# A nanobody against a Helicobacter NYN domain protein

The target is an NYN domain-containing protein from Helicobacter, and the sequence used may be just one domain of it. The site is a largely helical surface where hydrophobic side chains lie among charged ones. All structures and outcomes here were computed, with each verdict resting on a predicted interface and none on an experiment.

Target sequence: MRVCVFVDGFNLYHALLALGDKSLKWVDLRALISCYLDGGDILEQVYYFSALLESNVEKKAKHLEYIHALETKGVTAILGKFKKKSLKCKACNALYTAYEEKQSDVNIAIQMLEDAFLDRCDKMILVSADTDFVSTVKKIRRLFPEKKMILLAPPKRLNRCYELRAAVHASLEIKKAHIKKSLFNPIYVLLVQSTETQIFKNA

Starting nanobody (VHH), numbered sequentially rather than by an antibody scheme: EVQLVESGGGLVQAGESLRLSCAASGSVATMILAGWYRQPPGKQREGVAAITIFDKPSYAESVKGRFAISKANAKNTVYLQMNSLRPEDTAVYYCKVLIGDDLYWGQGTQVTVSS

This is the structural model for those sequences.
Amino acid sequence: MRVCVFVDGFNLYHALLALGDKSLKWVDLRALISCYLDGGDILEQVYYFSALLESNVEKKAKHLEYIHALETKGVTAILGKFKKKSLKCKACNALYTAYEEKQSDVNIAIQMLEDAFLDRCDKMILVSADTDFVSTVKKIRRLFPEKKMILLAPPKRLNRCYELRAAVHASLEIKKAHIKKSLFNPIYVLLVQSTETQIFKNA
Amino acid sequence: EVQLVESGGGLVQAGESLRLSCAASGSVATMILAGWYRQPPGKQREGVAAITIFDKPSYAESVKGRFAISKANAKNTVYLQMNSLRPEDTAVYYCKVLIGDDLYWGQGTQVTVSS
Repeated sequence: MRVCVFVDGFNLYHALLALGDKSLKWVDLRALISCYLDGGDILEQVYYFSALLESNVEKKAKHLEYIHALETKGVTAILGKFKKKSLKCKACNALYTAYEEKQSDVNIAIQMLEDAFLDRCDKMILVSADTDFVSTVKKIRRLFPEKKMILLAPPKRLNRCYELRAAVHASLEIKKAHIKKSLFNPIYVLLVQSTETQIFKNA
Repeated sequence: EVQLVESGGGLVQAGESLRLSCAASGSVATMILAGWYRQPPGKQREGVAAITIFDKPSYAESVKGRFAISKANAKNTVYLQMNSLRPEDTAVYYCKVLIGDDLYWGQGTQVTVSS
């Protein structure tokens, strides 16, 4: 099956932090997702949805480093920002005045609808435990009944999202072991960000 | 009731341009998604381009850089500017829209690109 994957960056990030190992934040999402594909699946798109914390220069810079690393692996980053535009979309479950906290949810919902609308995939994998996506999943299943909807819950979150589990065709949970084998190489991260000689010193 | 009126198809030579339009008429809610499919002779229908409620365009790889999708909200109309046309772009082009909770299809317009 052709597979598109929609990663709720903040939802996943908080679940990774809860595991207590800071190195797990440097996960290569494309490698991780590949652990959960069926034989014969073709991974067409991986979208990473997040927003930059503008008020903390250091955290923003580290977040951009991670985004750049993901982009070198073919992940498409979609970043939310403050917008005052109307978001009264039944399919997106968007609130009119909620923007930073809901911007990623709206971006995820719209991208899922777009990919279904253009027939870009046969299987859609949502990486989130946020129940705000229940209405989006139900809408896609009604409008595009041939699409297979899969929940890939963040670590230790599967038991928290009963309504979302009930809305999808199948659900899986990300395991710590798969995260550990899917981490970015520290040298690769330095190569993406630095020039020349520092790599030879660290190798 | 929503009706889609497509126009702008025809016969052109390779390297020429066409502009398709699709106007939604009737009792009209906001277009959440609007776009174009095409069905080449003897092949399955394929997605060509879409534009979201946020004016974000998206394209099939085969048309990136040659086609441009746009919309006019005041007219409830979506456009497809097709530049540098090739014989393999020959197809029936279908408008598709998501308005409110429902999908609507146009009846299609023929585009023929001769060499």

On the target, the site comprised a stretch from Val106 to Arg120, including Phe117 and Leu118, and a second from Lys139 to Phe144. The starting nanobody met it with all three CDRs and with framework Tyr37. Every substitution below was in the nanobody, and each step was built on and compared with the incumbent, the best design up to that point.

## Step 1: p.Thr52Asp/p.Asp55Gly/p.Asp102Ser

In CDR2, Thr52 lay against target Ile110, while Asp55 had no consistent partner. In CDR3, Asp102 formed a salt bridge with target Arg142.

Predicted binding was stronger, and this design became the incumbent. Asp52 kept the Ile110 contact despite sitting near the like charge of target Glu114, Gly55 stayed free, and Ser102 only grazed target Leu143. The backbone of binder Gly100 gained a hydrogen bond to target Lys139, and binder Asp101 settled against Arg142. Better seating of CDR3 may have outweighed the lost salt bridge, though no single substitution could be credited.

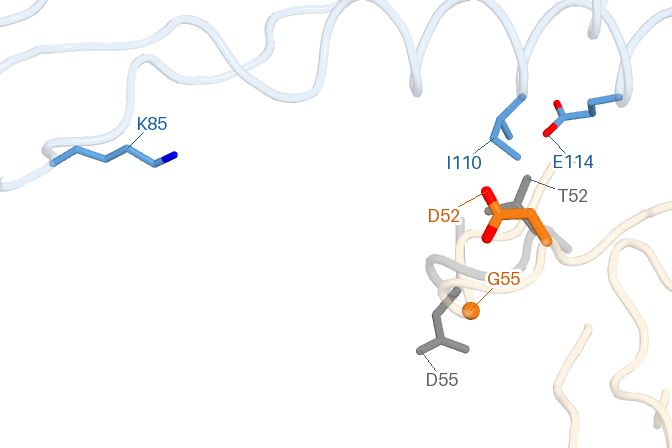
Binder p.Thr52Asp/p.Asp55Gly with target Lys85, Ile110 and Glu114; in the close-ups, old side chains are gray, new ones orange and target residues blue. These views use one predicted model apiece and draw its polar contacts as dashes; the text goes by what most predictions agree on, which may be fewer bonds.

## Step 2: p.Phe54Asn/p.Val97Ala/p.Gly100Phe

Phe54 in CDR2 rested on target Val106. In CDR3, Val97 brushed target Phe117, and Gly100 made the backbone bond to target Lys139.

The variant scored below the incumbent. Ala97 and Phe100 preserved their predecessors' contacts, but Asn54 left Val106 and merely skimmed target Ile110. Losing an aromatic cover over a hydrophobic residue was a plausible cost.

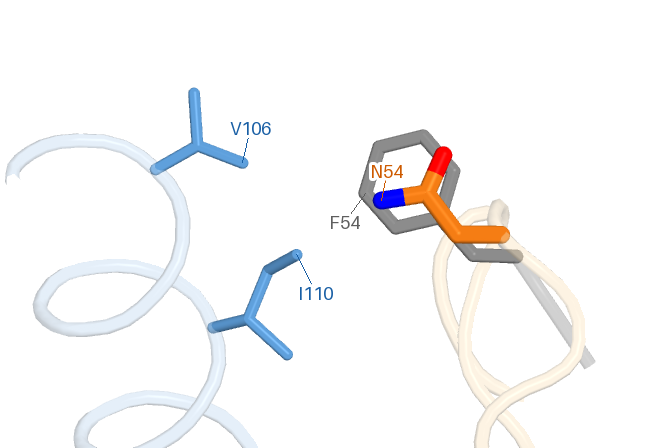
Binder p.Phe54Asn with target Val106 and Ile110.

## Step 3: p.Tyr59Asp/p.Leu98Lys

Tyr59 in CDR2 hydrogen-bonded through its backbone to target Arg120, and Leu98 in CDR3 leaned on target Leu143.

The pair was predicted to be severely damaging, and no reliable binding arrangement emerged. Lysine would bring a positive charge into a greasy spot flanked by target Lys139 and Arg142, although Asp59 may also have contributed.

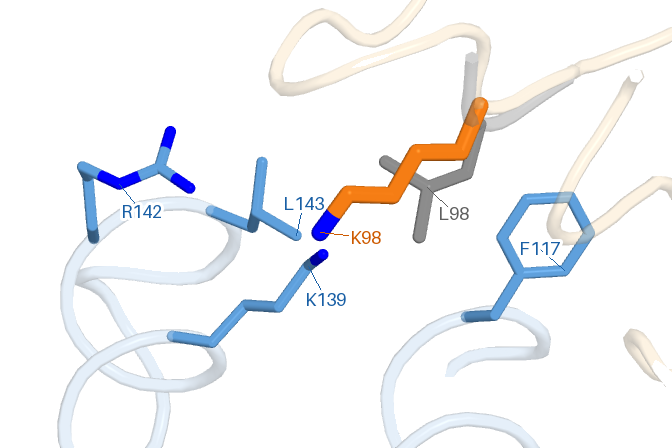
Binder p.Leu98Lys, laid onto the earlier design's pose, with target Phe117, Lys139, Arg142 and Leu143.

## Step 4: p.Ile32Val/p.Ser58Thr/p.Tyr59Ile

Ile32 in CDR1 just reached target Lys139. Ser58 in CDR2 sat against target Glu114 and hydrogen-bonded to both it and Arg120, the residue also held by the Tyr59 backbone.

Predicted binding was much weaker, and the nanobody could not be placed with confidence. Threonine retains a hydroxyl, but adjacent β-branched residues at 58 and 59 may have disturbed the geometry of these bonds.

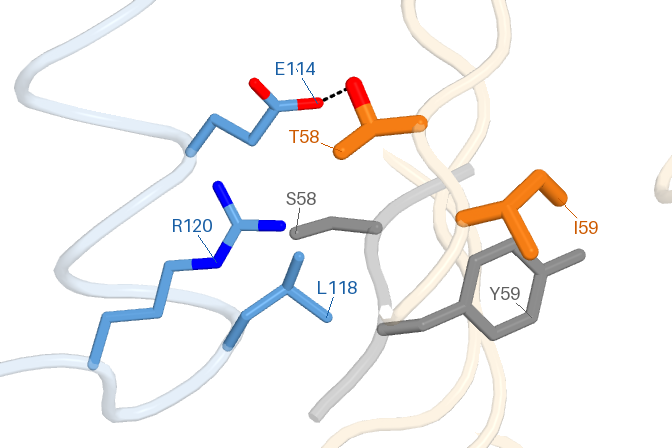
Binder p.Ser58Thr/p.Tyr59Ile with target Glu114, Leu118 and Arg120.

## Step 5: p.Ala34Val/p.Tyr59His

Ala34 in CDR1 made a glancing contact with target Phe117, and Tyr59 still offered its backbone to target Arg120.

This combination was predicted to be advantageous and became the incumbent. Val34 and His59 kept the same contacts. Binder Leu33 gained packing against target Glu114, while binder Asp101 lost its backbone bond to target Arg142. Valine may have nudged its neighbor Leu33 into a closer fit, but the two substitutions were not separated.

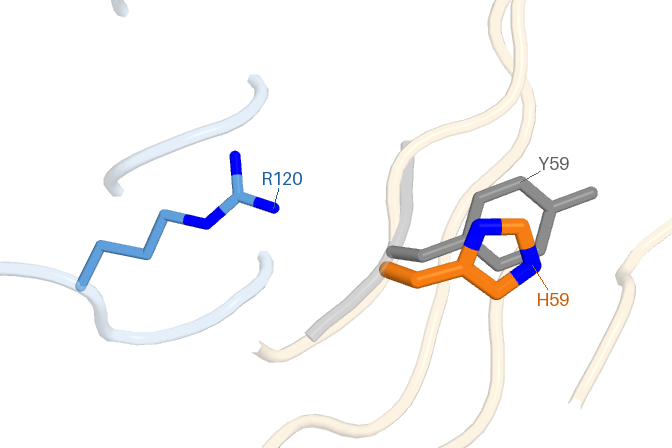
Binder p.Tyr59His with target Arg120.

## Step 6: p.Leu98Phe

By now Leu98 lay against both Phe117 and Leu143 of the target.

Phenylalanine was expected to reduce affinity sharply. Its ring kept both partners and also reached target Leu113 and Lys139. Binder Asp101 regained its backbone bond to target Arg142, but Gly100 lost its bond to Lys139. The rigid ring probably displaced CDR3, so that touching more of the target did not mean fitting it better.

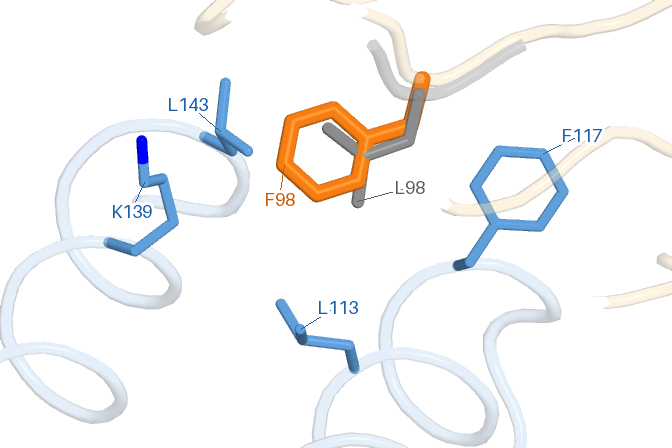
Binder p.Leu98Phe with target Leu113, Phe117, Lys139 and Leu143.

## Step 7: p.Thr30Ser/p.His59Tyr/p.Ser102Asp

Thr30 in CDR1 had no regular partner, His59 made the backbone bond to target Arg120, and Ser102 grazed target Leu143. The latter two substitutions restored starting residues.

The result scored far below the incumbent. Ser30 stayed free, Tyr59 only brushed Arg120, and Asp102 grazed Leu143 without recovering its salt bridge. The missing Arg120 bond may have mattered, but tyrosine had supported it earlier, so the contacts explained the drop only partly.

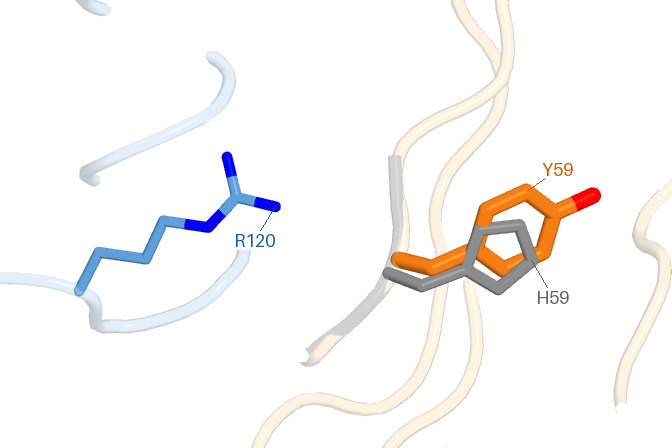
Binder p.His59Tyr with target Arg120.

## Step 8: p.Leu98Val

Leu98, resting on target Phe117 and Leu143, was exchanged for a shorter, β-branched residue.

This was expected to hurt considerably. Val98 still touched both partners, but binder Leu103 lost its packing against Phe117. The two leucines apparently worked as a unit, and with phenylalanine also faring badly, position 98 seemed to need a particular shape as well as hydrophobicity.

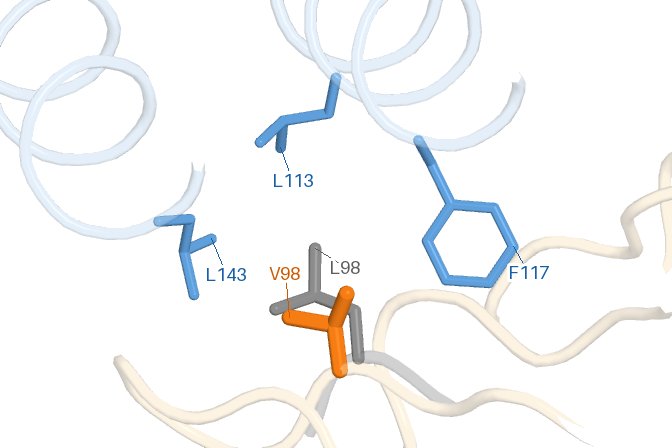
Binder p.Leu98Val with target Leu113, Phe117 and Leu143.

## Step 9: p.Leu33Phe/p.His59Glu/p.Lys96Met

Leu33 covered target Leu113, Glu114 and Phe117, and His59 held target Arg120. Lys96 in CDR3 lay along Phe117 and hydrogen-bonded to its backbone.

Predicted binding weakened greatly, and the nanobody shifted on the site. Phe33 kept the same partners, Glu59 only skimmed target Leu118 and Arg120, and Met96 retained the packing without the hydrogen bond. Binder Tyr37 lost its bonds to the backbone of target Phe117 and Asp119, along with its Leu118 contact. Methionine cannot replace lysine's amine as a donor, and the loss of these anchors probably loosened the interface.

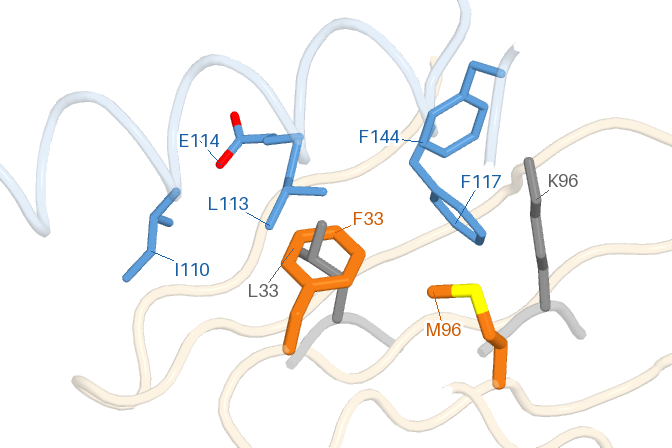
Binder p.Leu33Phe/p.Lys96Met with target Ile110, Leu113, Glu114, Phe117 and Phe144.

## Step 10: p.Asp52Val/p.Ser58Glu/p.Lys96Phe

Asp52 touched target Ile110 close to Glu114, Ser58 bridged target Glu114 and Arg120, and Lys96 bonded to the backbone of target Phe117.

The set was predicted to be highly damaging and gave no trustworthy complex. Valine would have removed a like-charge pairing, but Glu58 would put another beside Glu114, and Phe96 could not donate lysine's hydrogen bond.

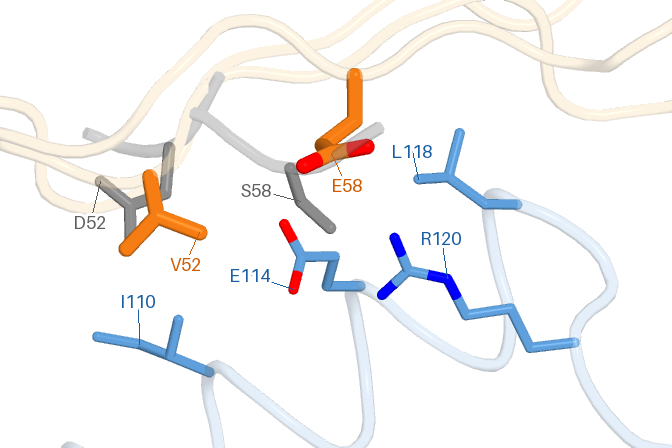
Binder p.Asp52Val/p.Ser58Glu with target Ile110, Glu114, Leu118 and Arg120.

## Step 11: p.Ile99Lys

Ile99 in CDR3 had no persistent contact with the target.

Lysine was expected to enhance affinity, and the variant became the incumbent. Lys99 made no lasting contact either, so the contacts did not explain the gain. A charged side chain may simply have suited an exposed loop position better.

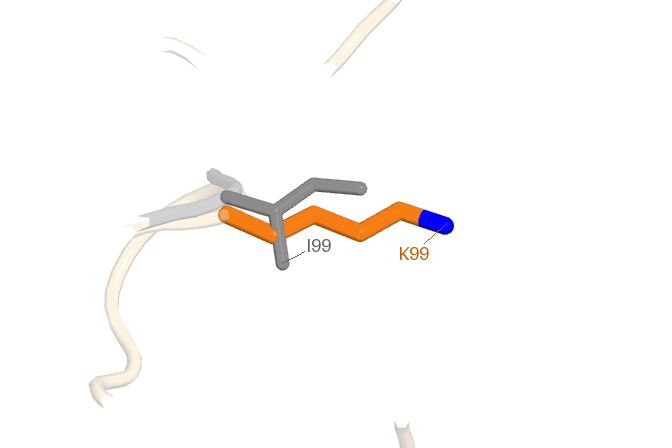
Binder p.Ile99Lys, with no target residue close enough to be drawn.

## Step 12: p.Val34Trp/p.Leu103Arg

Val34 lightly touched target Phe117, while Leu103 in CDR3 nestled against target Phe117, Leu143 and Phe144.

Predicted binding was far weaker, with no dependable placement of the nanobody. Arginine would push a charge into that hydrophobic cluster, and tryptophan may have been too bulky for position 34. Either could have been responsible.

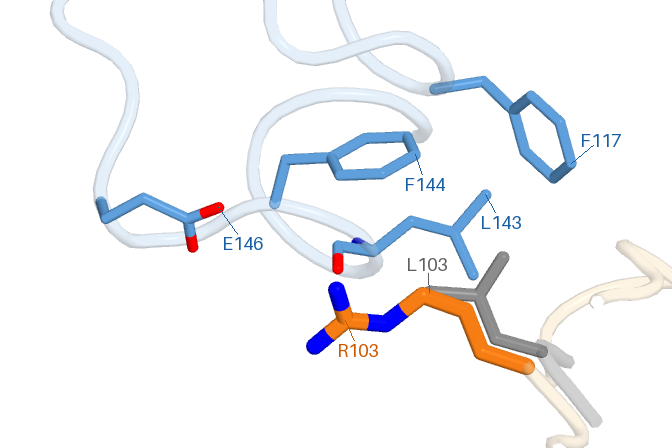
Binder p.Leu103Arg with target Phe117, Leu143, Phe144 and Glu146.

## Step 13: p.Leu33Tyr/p.Ser58Asn/p.Leu103Ala

Leu33 and Leu103 both lay against target Phe117, among other partners, and Ser58 linked target Glu114 and Arg120.

Together these substitutions were expected to hurt badly, and the binding mode was left unresolved. Alanine would remove much of the packing at 103, while tyrosine and asparagine may have crowded their positions.

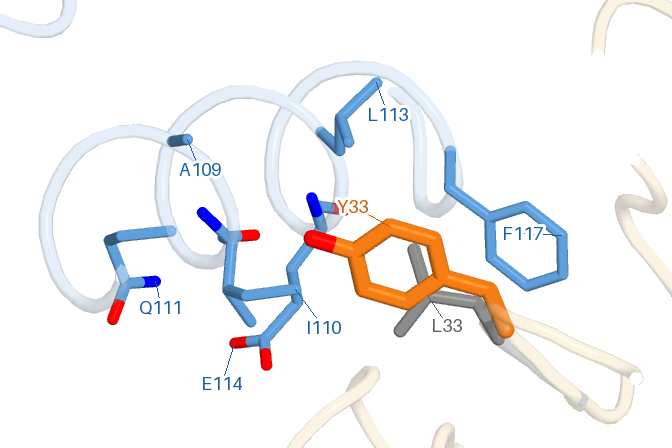
Binder p.Leu33Tyr, laid onto the earlier design's pose, with target Ala109, Ile110, Gln111, Leu113, Glu114 and Phe117.

## Step 14: p.Ser58Ala/p.Lys96Tyr/p.Ser102Arg

Ser58 bonded to target Glu114 and Arg120, Lys96 bonded to the target Phe117 backbone, and Ser102 skimmed target Leu143.

This variant scored well below the incumbent, by a large margin, and yielded no credible complex. The likely costs were the loss of serine's hydroxyl and lysine's amine, perhaps compounded by placing Arg102 near target Arg142.

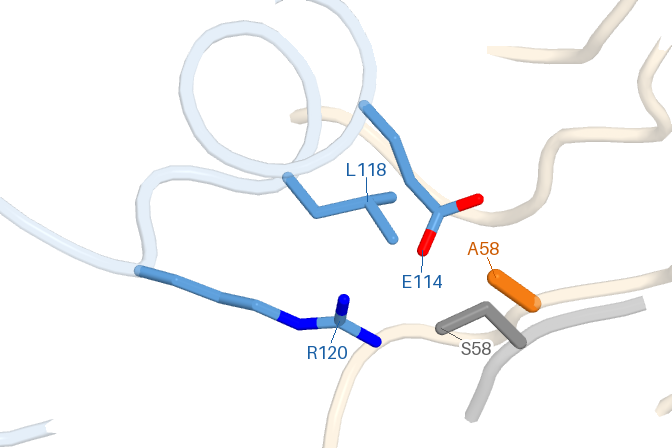
Binder p.Ser58Ala with target Glu114, Leu118 and Arg120.

## Step 15: p.Leu33Phe/p.Val34Ala/p.Gly100Val

Leu33 spanned target Leu113, Glu114 and Phe117, Val34 brushed Phe117, and the Gly100 backbone held target Lys139.

A large loss of affinity was predicted. Phe33 and Ala34 kept those contacts, but Val100 no longer bonded to Lys139. Binder Asp52 drew away from target Ile110 and Glu114, and binder Phe54 left target Val106. The larger residue at 33 may have propped CDR2 off the helix. Since Phe100 had kept the backbone bond, valine's branching was a likelier problem than its size.

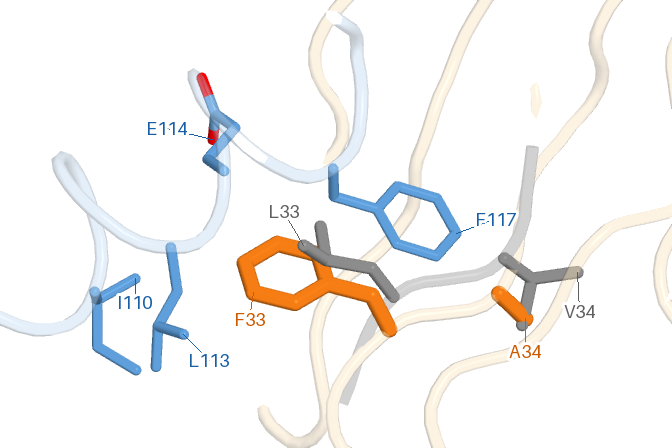
Binder p.Leu33Phe/p.Val34Ala with target Ile110, Leu113, Glu114 and Phe117.

## Step 16: p.Leu98Phe

This substitution was tried again, now beside Lys99, with Leu98 still lying on target Phe117 and Leu143.

Once more, predicted binding was much weaker. The ring again extended to target Leu113 and Lys139, and binder Asp101 gained its backbone bond to target Arg142 as Gly100 lost its bond to Lys139. The new neighbor apparently did nothing to accommodate the ring.

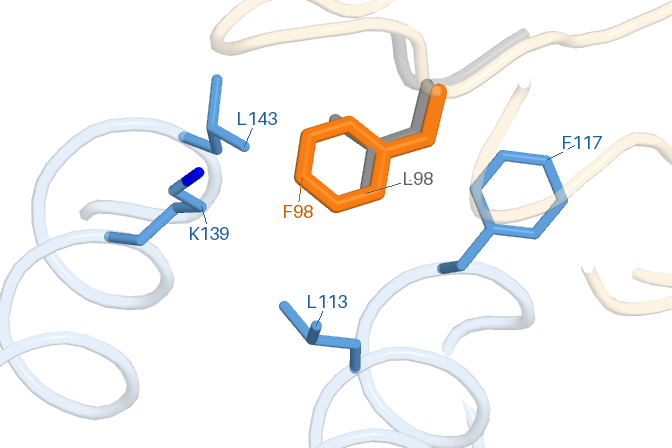
Binder p.Leu98Phe with target Leu113, Phe117, Lys139 and Leu143.

## Step 17: p.Leu98Met/p.Asp101Leu

Leu98 contacted target Phe117 and Leu143, and Asp101 in CDR3 formed salt bridges with target Lys139 and Arg142.

The pair scored below the incumbent. Met98 kept both partners and added target Leu113 and Phe144, while Leu101 lay against the basic residues without pairing their charges. The lost salt bridges were a likely cost. The drop was milder than with phenylalanine or valine at 98, perhaps because flexible methionine adapted more readily.

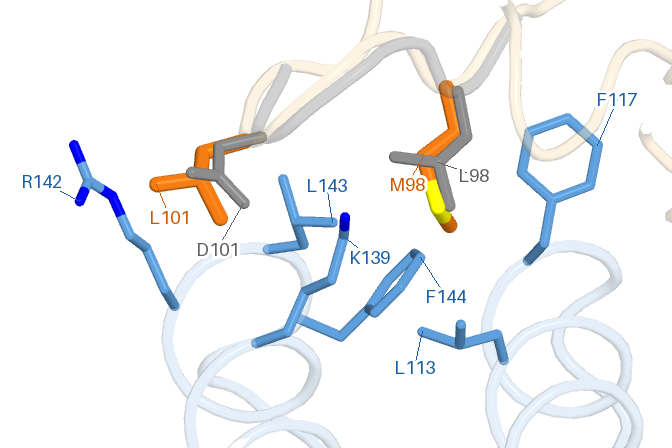
Binder p.Leu98Met/p.Asp101Leu with target Leu113, Phe117, Lys139, Arg142, Leu143 and Phe144.

## The final design

The best design was that of step 11, carrying p.Ala34Val/p.Thr52Asp/p.Asp55Gly/p.Tyr59His/p.Ile99Lys/p.Asp102Ser. Its interface was modelled with confidence, and its predicted binding was far stronger than that of the starting nanobody.

Final sequence: EVQLVESGGGLVQAGESLRLSCAASGSVATMILVGWYRQPPGKQREGVAAIDIFGKPSHAESVKGRFAISKANAKNTVYLQMNSLRPEDTAVYYCKVLKGDSLYWGQGTQVTVSS

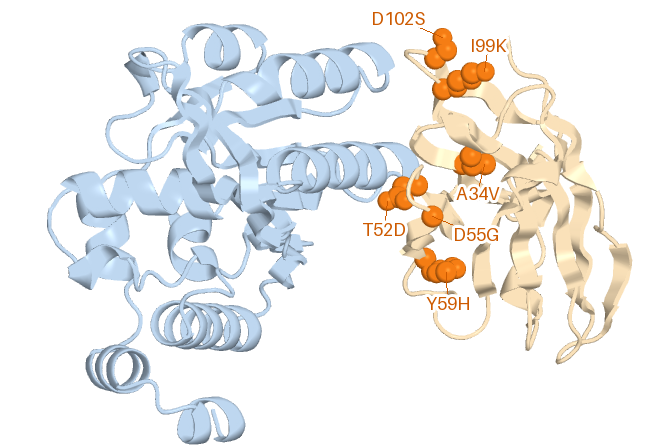
The whole final complex, with the target pale blue, the binder pale orange and side chains that differ from the start as orange spheres.

## What this target wants

The predictions favored a close hydrophobic fit around target Phe117 and its neighbors, supplied by binder Leu33, Tyr37, Ala50, Leu98 and Leu103, with Phe54 covering target Val106. The evidence was firmest at 98, where both a larger and a smaller side chain were damaging on their own.

Around that core, they favored well-placed polar anchors: binder Tyr37 and Lys96 bonding to the target backbone, a small hydroxyl at 58 between target Glu114 and Arg120, and an acid at 101 facing target Lys139 and Arg142. The backbones of His59 and Gly100 completed the set. Most of these preferences were inferred from combined substitutions or from contacts that persisted.

The gains came from peripheral positions, including lysine at the non-contacting position 99. The predictions argued against aromatic residues at 33, 96 or 98, charges at 98 or 103, replacing Ser58, and extra packing bought at the expense of a hydrogen bond or salt bridge.